Scientist: The target is a polysaccharide lyase beta-sandwich domain-containing protein from an unclassified Streptomyces, possibly just one domain of it: MCIRDRLAAAPPVELVADSTAVHAVRRGADGLLAANFWRAGSARELRCDGPASVLVRPKGRTVAIALSDPTQLRSTVVVELAGRGLTLASGGPRVSAARTPGGIRITADTSGLNGATLDLTLKRS

The starting binder is a nanobody, numbered sequentially along its chain: EVQLVESGGGLVQAGGSLRLSCAASGRTSSIESVGWFRQAPGKERTFVARITWSSGSTYYADSVKGRFTISRDNAKNTVYLQMNSLKPEDTAIYYCAALVRDSSGAEEIYWGQGTQVTVSS

Predicted structure:
Amino acid sequence: MCIRDRLAAAPPVELVADSTAVHAVRRGADGLLAANFWRAGSARELRCDGPASVLVRPKGRTVAIALSDPTQLRSTVVVELAGRGLTLASGGPRVSAARTPGGIRITADTSGLNGATLDLTLKRS
Amino acid sequence: EVQLVESGGGLVQAGGSLRLSCAASGRTSSIESVGWFRQAPGKERTFVARITWSSGSTYYADSVKGRFTISRDNAKNTVYLQMNSLKPEDTAIYYCAALVRDSSGAEEIYWGQGTQVTVSS
Repeated sequence: MCIRDRLAAAPPVELVADSTAVHAVRRGADGLLAANFWRAGSARELRCDGPASVLVRPKGRTVAIALSDPTQLRSTVVVELAGRGLTLASGGPRVSAARTPGGIRITADTSGLNGATLDLTLKRS
Repeated sequence: EVQLVESGGGLVQAGGSLRLSCAASGRTSSIESVGWFRQAPGKERTFVARITWSSGSTYYADSVKGRFTISRDNAKNTVYLQMNSLKPEDTAIYYCAALVRDSSGAEEIYWGQGTQVTVSS
């Protein structure tokens, strides 16, 4: 097996957005989407209404999301995830969700967290 | 657009005080919060303090609690950072930042140019 055969394989990390609004990568091994938003923007199935750091980790019938506001200036972060049958499974009192025609809108209260990560889980029904 | 201009930086001995000002202009009615950040040489920009526009609620980094006070004046277009009991580790470029919500509900952050604070021992 030569080095060129291994170089032809899909990269372990793919750059999926690189704009003035968002930098995002997808990890091929498990489908993790990691996005840094400087302003409102989109990366593949993910949309965010402003500055935020967002990780989306699909695993079977669940999707784990970790989000934070590294600016520490936001009260609320809104993300939308495209997909069928998505509902909020867990996230605590700071997280609420509403179904949309194309997926789910998640509203996170980041006030007073000072940049700490909020974790939540969606499930596909 | 919102424009921010910081002022009040300078050289001060340890134990001294400075008051920084952040004057906002432009679409200031859309501001949700204003904060101060600082960047020491060779380090990342870090949070110092913020004030929420509507409620006046304040938040501080642990390293400055009890020494620094964020406030705004009656005009509501200027934010202050009163810095007391200054230490050499407070030496940094201090930046003002404003979080602005547009008519579509999207949020964007605007930055000032920064003001240098140098605390000598």

Where do they meet?

Colleague: Mostly on target loops: Arg39 and Ala40, Asp49 to Pro51, Thr71 to Ser75, and Thr110 to Gly112 with Asn114, plus Thr76 in a strand. The nanobody uses all three CDRs and two framework phenylalanines. Every structure and binding outcome here is computed, not measured.

Scientist: Does S33F, in CDR1, weaken the interaction?

Colleague: Yes, the prediction is far weaker. The binder's Ser33 hydrogen-bonds to the backbone of target Leu73, and with phenylalanine no reliable pose emerges. The ring probably cannot fit so close to the target's main chain.

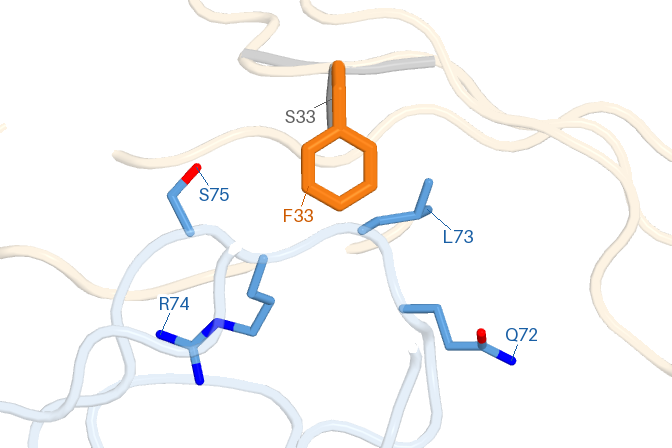
S33F overlaid on the earlier pose near target Gln72 to Ser75, with the old side chain gray, the new one orange and target residues blue. The close-ups each come from a single predicted structure, whose polar contacts are dashed; the text goes by what most predictions agree on, which may be fewer bonds.

Scientist: What is the impact of S33H?

Colleague: Predicted binding strength drops sharply, again without a trustworthy pose. Histidine can form hydrogen bonds, so polarity alone seems insufficient to replace serine beside target Leu73. Size may matter too.

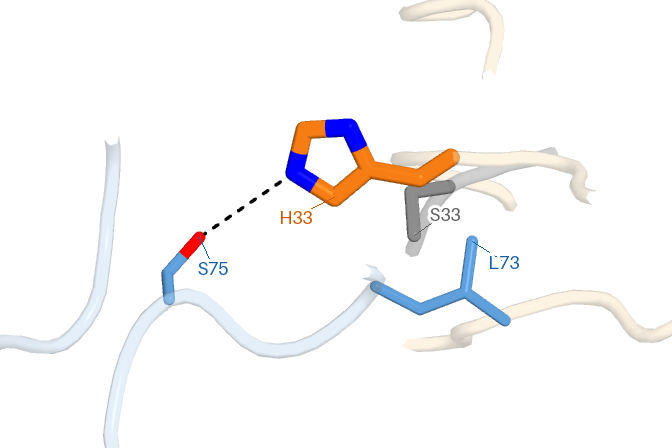
S33H with target Leu73 and Ser75.

Scientist: What affinity change is expected for L99V, in CDR3?

Colleague: A large predicted decrease. The binder's Leu99 lies against target Leu73 and Arg74, while the valine variant has no dependable placement. Shorter and branched nearer the backbone, valine may not reach them.

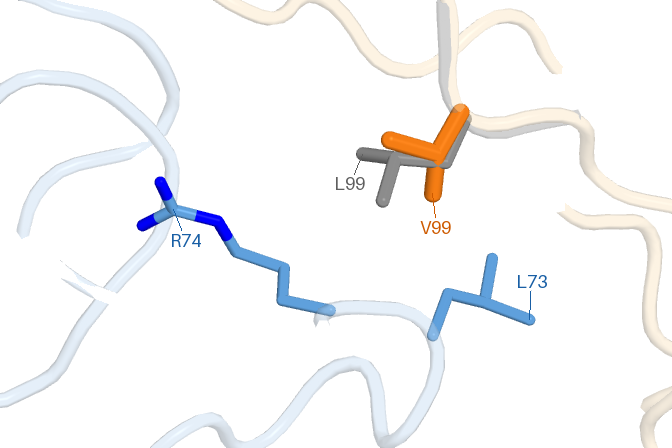
L99V overlaid on the earlier pose, with target Leu73 and Arg74.

Scientist: How would you characterise R50P+L99F?

Colleague: Severely impaired binding in the model, with no convincing pose. The binder's Arg50, in CDR2, hydrogen-bonds to the target's Gln72 backbone and Asn114, and rests against Gln72 and Leu73. Proline cannot donate those bonds, and phenylalanine may crowd position 99. Either could be responsible.

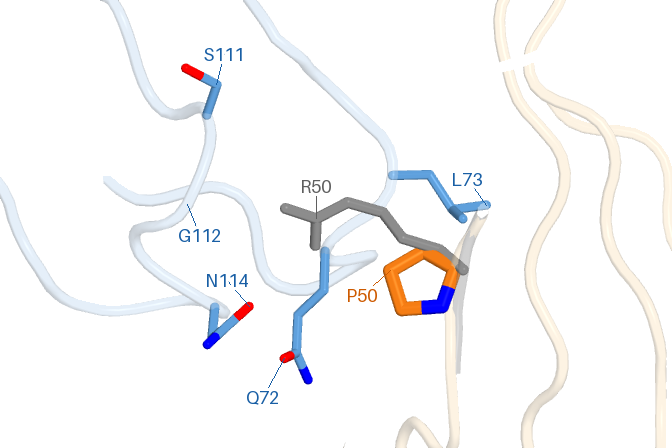
R50P overlaid on the earlier pose, with target Gln72, Leu73, Ser111, Gly112 and Asn114.

Scientist: After I109L, in CDR3, is binding more or less avid?

Colleague: More avid, the prediction suggests, so this becomes the incumbent, the design later swaps build on. Isoleucine touches target Thr71 and Leu73, leucine only Thr71. The contacts don't explain the gain, though leucine's different branching may sit more comfortably.

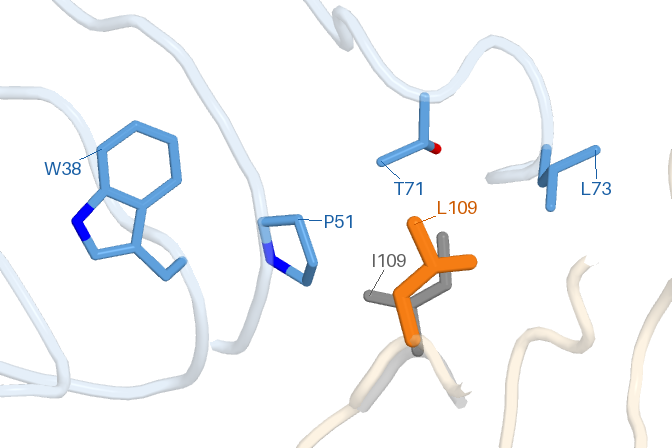
I109L with target Trp38, Pro51, Thr71 and Leu73.

Scientist: Does Y59F+G105K weaken the interaction?

Colleague: Yes, it is predicted to. In the incumbent, CDR2's Tyr59 both leans on and hydrogen-bonds to target Asn114. Phenylalanine keeps only the packing, and the binder's Arg50 also loses its bond to Asn114. CDR3 position 105 merely grazes target Asp49, as glycine or lysine. The lost bonds may matter, but neither swap is tested alone.

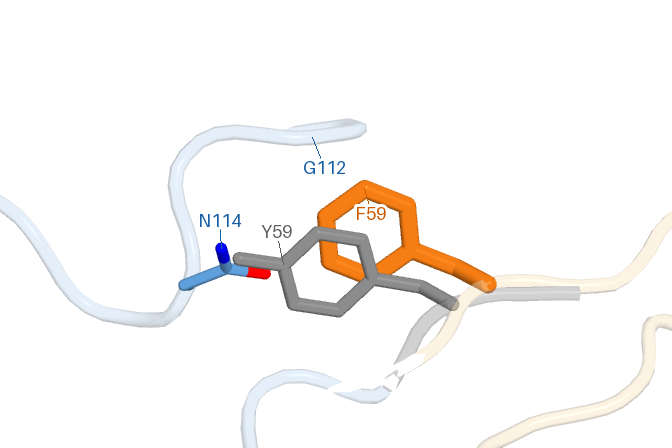
Y59F with target Gly112 and Asn114.

Scientist: What does E108Q, in CDR3, do to binding strength?

Colleague: Computed strength falls steeply. The binder's Glu108 forms a salt bridge with target Arg39, whereas glutamine holds no lasting contact. Their shapes are similar, which points to the negative charge as the important feature.

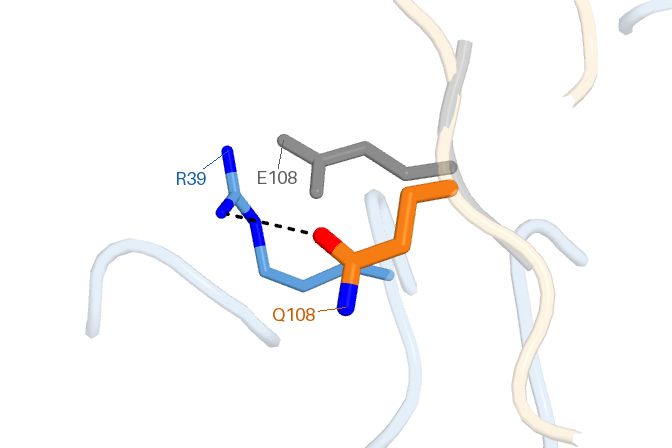
E108Q with target Arg39.

Scientist: What is the expected change for T52Y, in CDR2?

Colleague: An increase in predicted affinity, making this the incumbent. Threonine has no stable target contact, but tyrosine hydrogen-bonds to the backbone of target Arg74 and packs against Ser111, apparently bridging two loops with its longer reach. The binder's Ser33 also gains packing on target Leu73, while Tyr59 gives up its hydrogen bond to Asn114, so that bond looks dispensable.

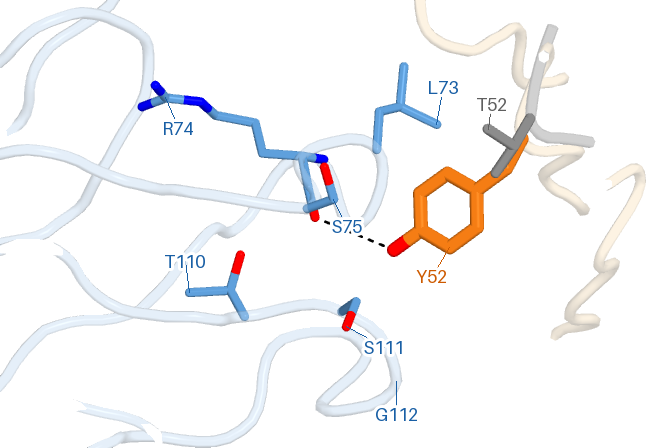
T52Y with target Leu73 to Ser75 and Thr110 to Gly112.

Scientist: How does S33Q+A106P come out?

Colleague: Modelled binding is badly impaired, and the pose is uncertain. Beforehand, the binder's Ser33 bonds to and packs against target Leu73, while CDR3's Ala106 only brushes target Ala40 and Asp49. Another larger residue at 33 fits the earlier losses, although proline could contribute.

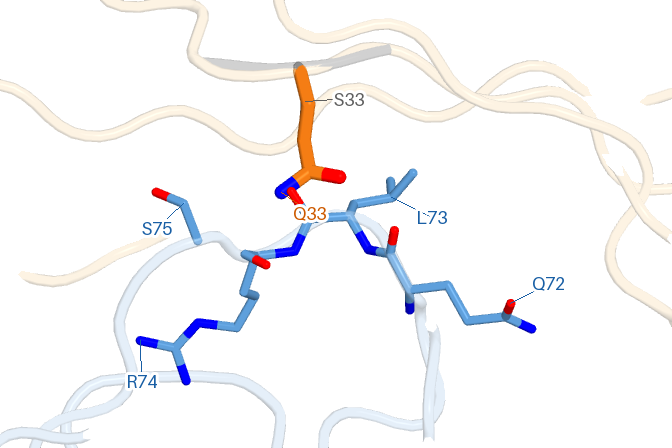
S33Q overlaid on the earlier pose, with target Gln72 to Ser75.

Scientist: With E32M+A106R, is binding more or less avid?

Colleague: More avid, by prediction, and both swaps join the incumbent. CDR1 position 32 has no persistent target contact before or after. Arg106 now lies against target Ala40, which alanine scarcely reached, and the binder's Glu108 adds packing on target Arg39. That may help, but the credit cannot be divided between the swaps.

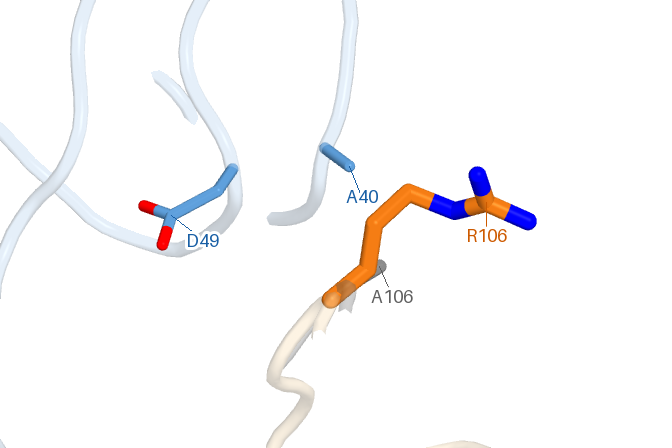
A106R with target Ala40 and Asp49.

Scientist: Does E107Q, in CDR3, weaken the interaction?

Colleague: No, the modelled interaction is essentially unaffected, and the incumbent stays. Glutamine keeps glutamate's main-chain hydrogen bond with target Asp49 and its packing on Arg74. It trades the Arg74 salt bridge for hydrogen bonds to Arg74 and the Thr76 backbone. These may compensate, even though binder Glu108 and Leu109 lose their packing on target Arg39 and Thr71.

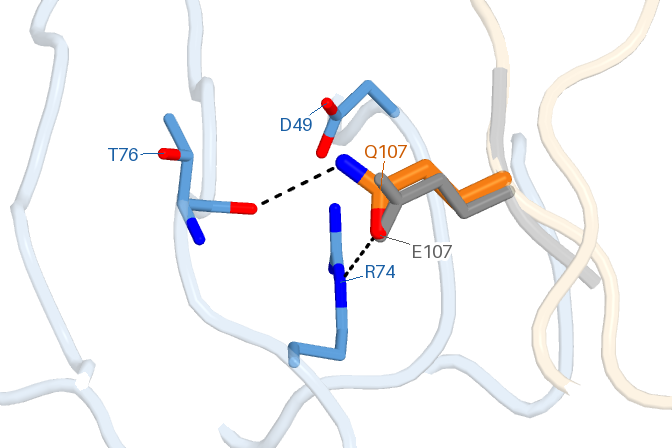
E107Q with target Asp49, Arg74 and Thr76.

Scientist: What is the impact of R106P+E107V?

Colleague: Predicted binding strength decreases. Proline gives up the packing on target Ala40. Valine keeps the main-chain bond and touches target Asp49, Pro51 and Arg74, but offers nothing polar to replace the salt bridge. Binder Glu108 and Leu109 lose packing again. Either the missing polar partner or a stiffer loop could explain it.

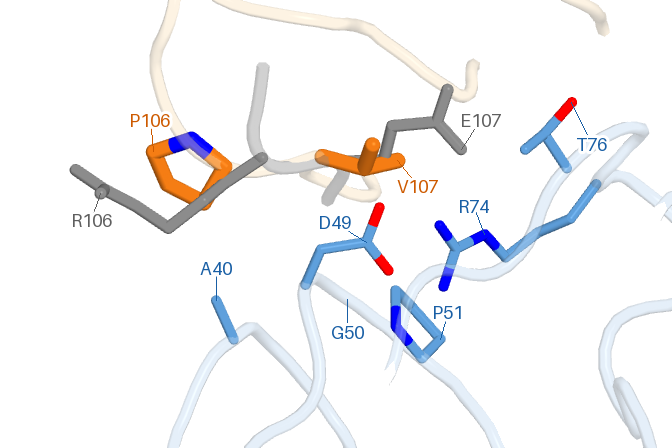
R106P+E107V with target Ala40, Asp49 to Pro51, Arg74 and Thr76.

Scientist: What affinity change is expected for R106S?

Colleague: None to speak of in the prediction, so the incumbent stands. Serine only skims target Ala40 and Asp49. Arginine's packing on Ala40 therefore seems to add little, and is a doubtful explanation for the earlier paired gain.

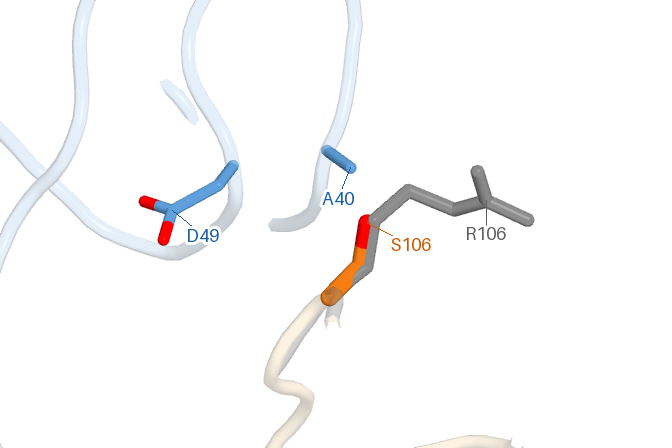
R106S with target Ala40 and Asp49.

Scientist: How would you characterise L109A?

Colleague: Impaired binding, as computed. The binder's Leu109 rests on target Thr71, while alanine makes only glancing contact with Pro51, Thr71 and Leu73. A methyl group is probably too small to fill that space.

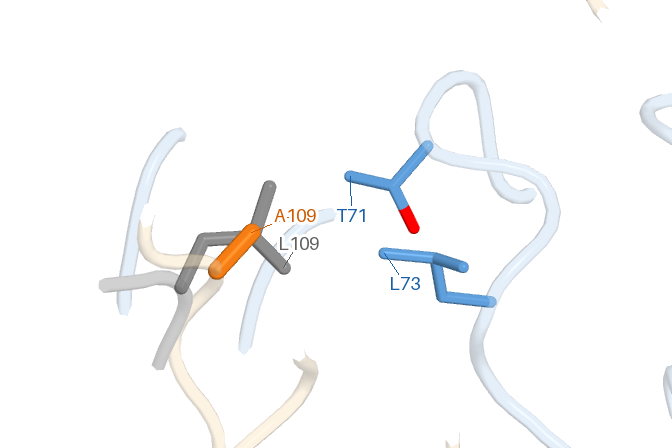
L109A with target Thr71 and Leu73.

Scientist: After Y59E+L99M, is binding more or less avid?

Colleague: Less avid, the model suggests. Glutamate, like tyrosine, lies against target Asn114. Methionine keeps leucine's contacts with target Leu73 and Arg74 and adds Pro51 and Thr71, but binder Glu108 and Leu109 lose packing. Methionine may displace its neighbours, or the new charge may be unwelcome. The two swaps cannot be separated.

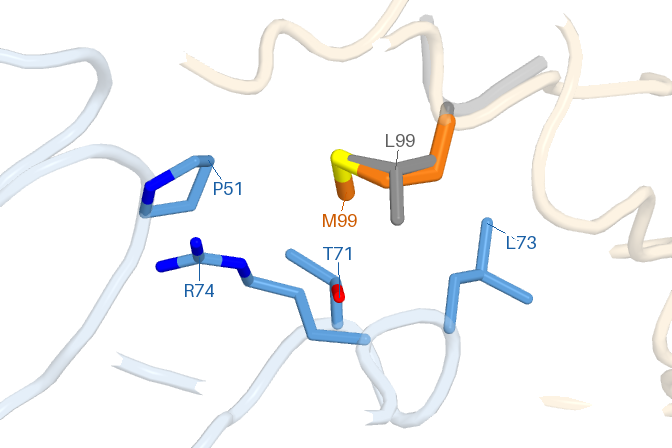
L99M with target Pro51, Thr71, Leu73 and Arg74.

Scientist: Which design is best overall?

Colleague: The one carrying E32M+T52Y+A106R+I109L, with a confidently modelled interface and far better predicted binding than the start: EVQLVESGGGLVQAGGSLRLSCAASGRTSSIMSVGWFRQAPGKERTFVARIYWSSGSTYYADSVKGRFTISRDNAKNTVYLQMNSLKPEDTAIYYCAALVRDSSGREELYWGQGTQVTVSS

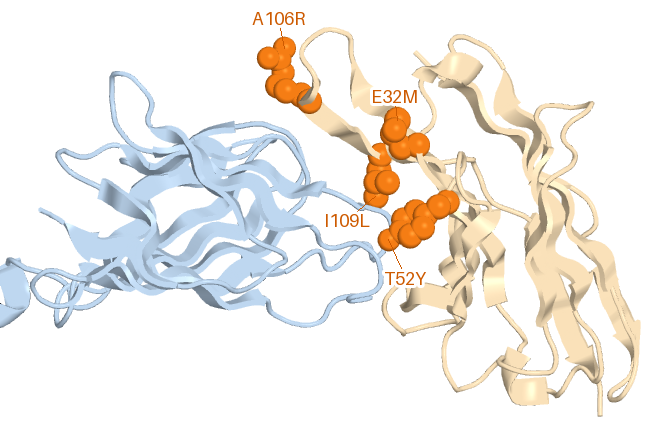
The final complex, with the target pale blue, the binder pale orange and side chains that differ from the start as orange spheres.

Scientist: So what does this target want from a binder?

Colleague: The predictions favor a close fit around its Thr71 to Ser75 loop. Binder Phe37 and Leu99 cover target Leu73, and Phe47 meets Gln72. Small Ser33, long Arg50 and aromatic Tyr52 hydrogen-bond to that loop's backbone, while Arg50 and Tyr59 reach target Asn114. In CDR3, the predictions favor a negative charge at 108 facing target Arg39, leucine at 109 against Thr71, and glutamate or glutamine at 107 beside Arg74. Position 106 accepts arginine or serine.

They argue against bulk at 33, valine at 99, glutamine at 108 and alanine at 109. Proline at 50 or 106, valine at 107, lysine at 105 and the other replacements at 59 and 99 are suspect too, but appear only in paired swaps.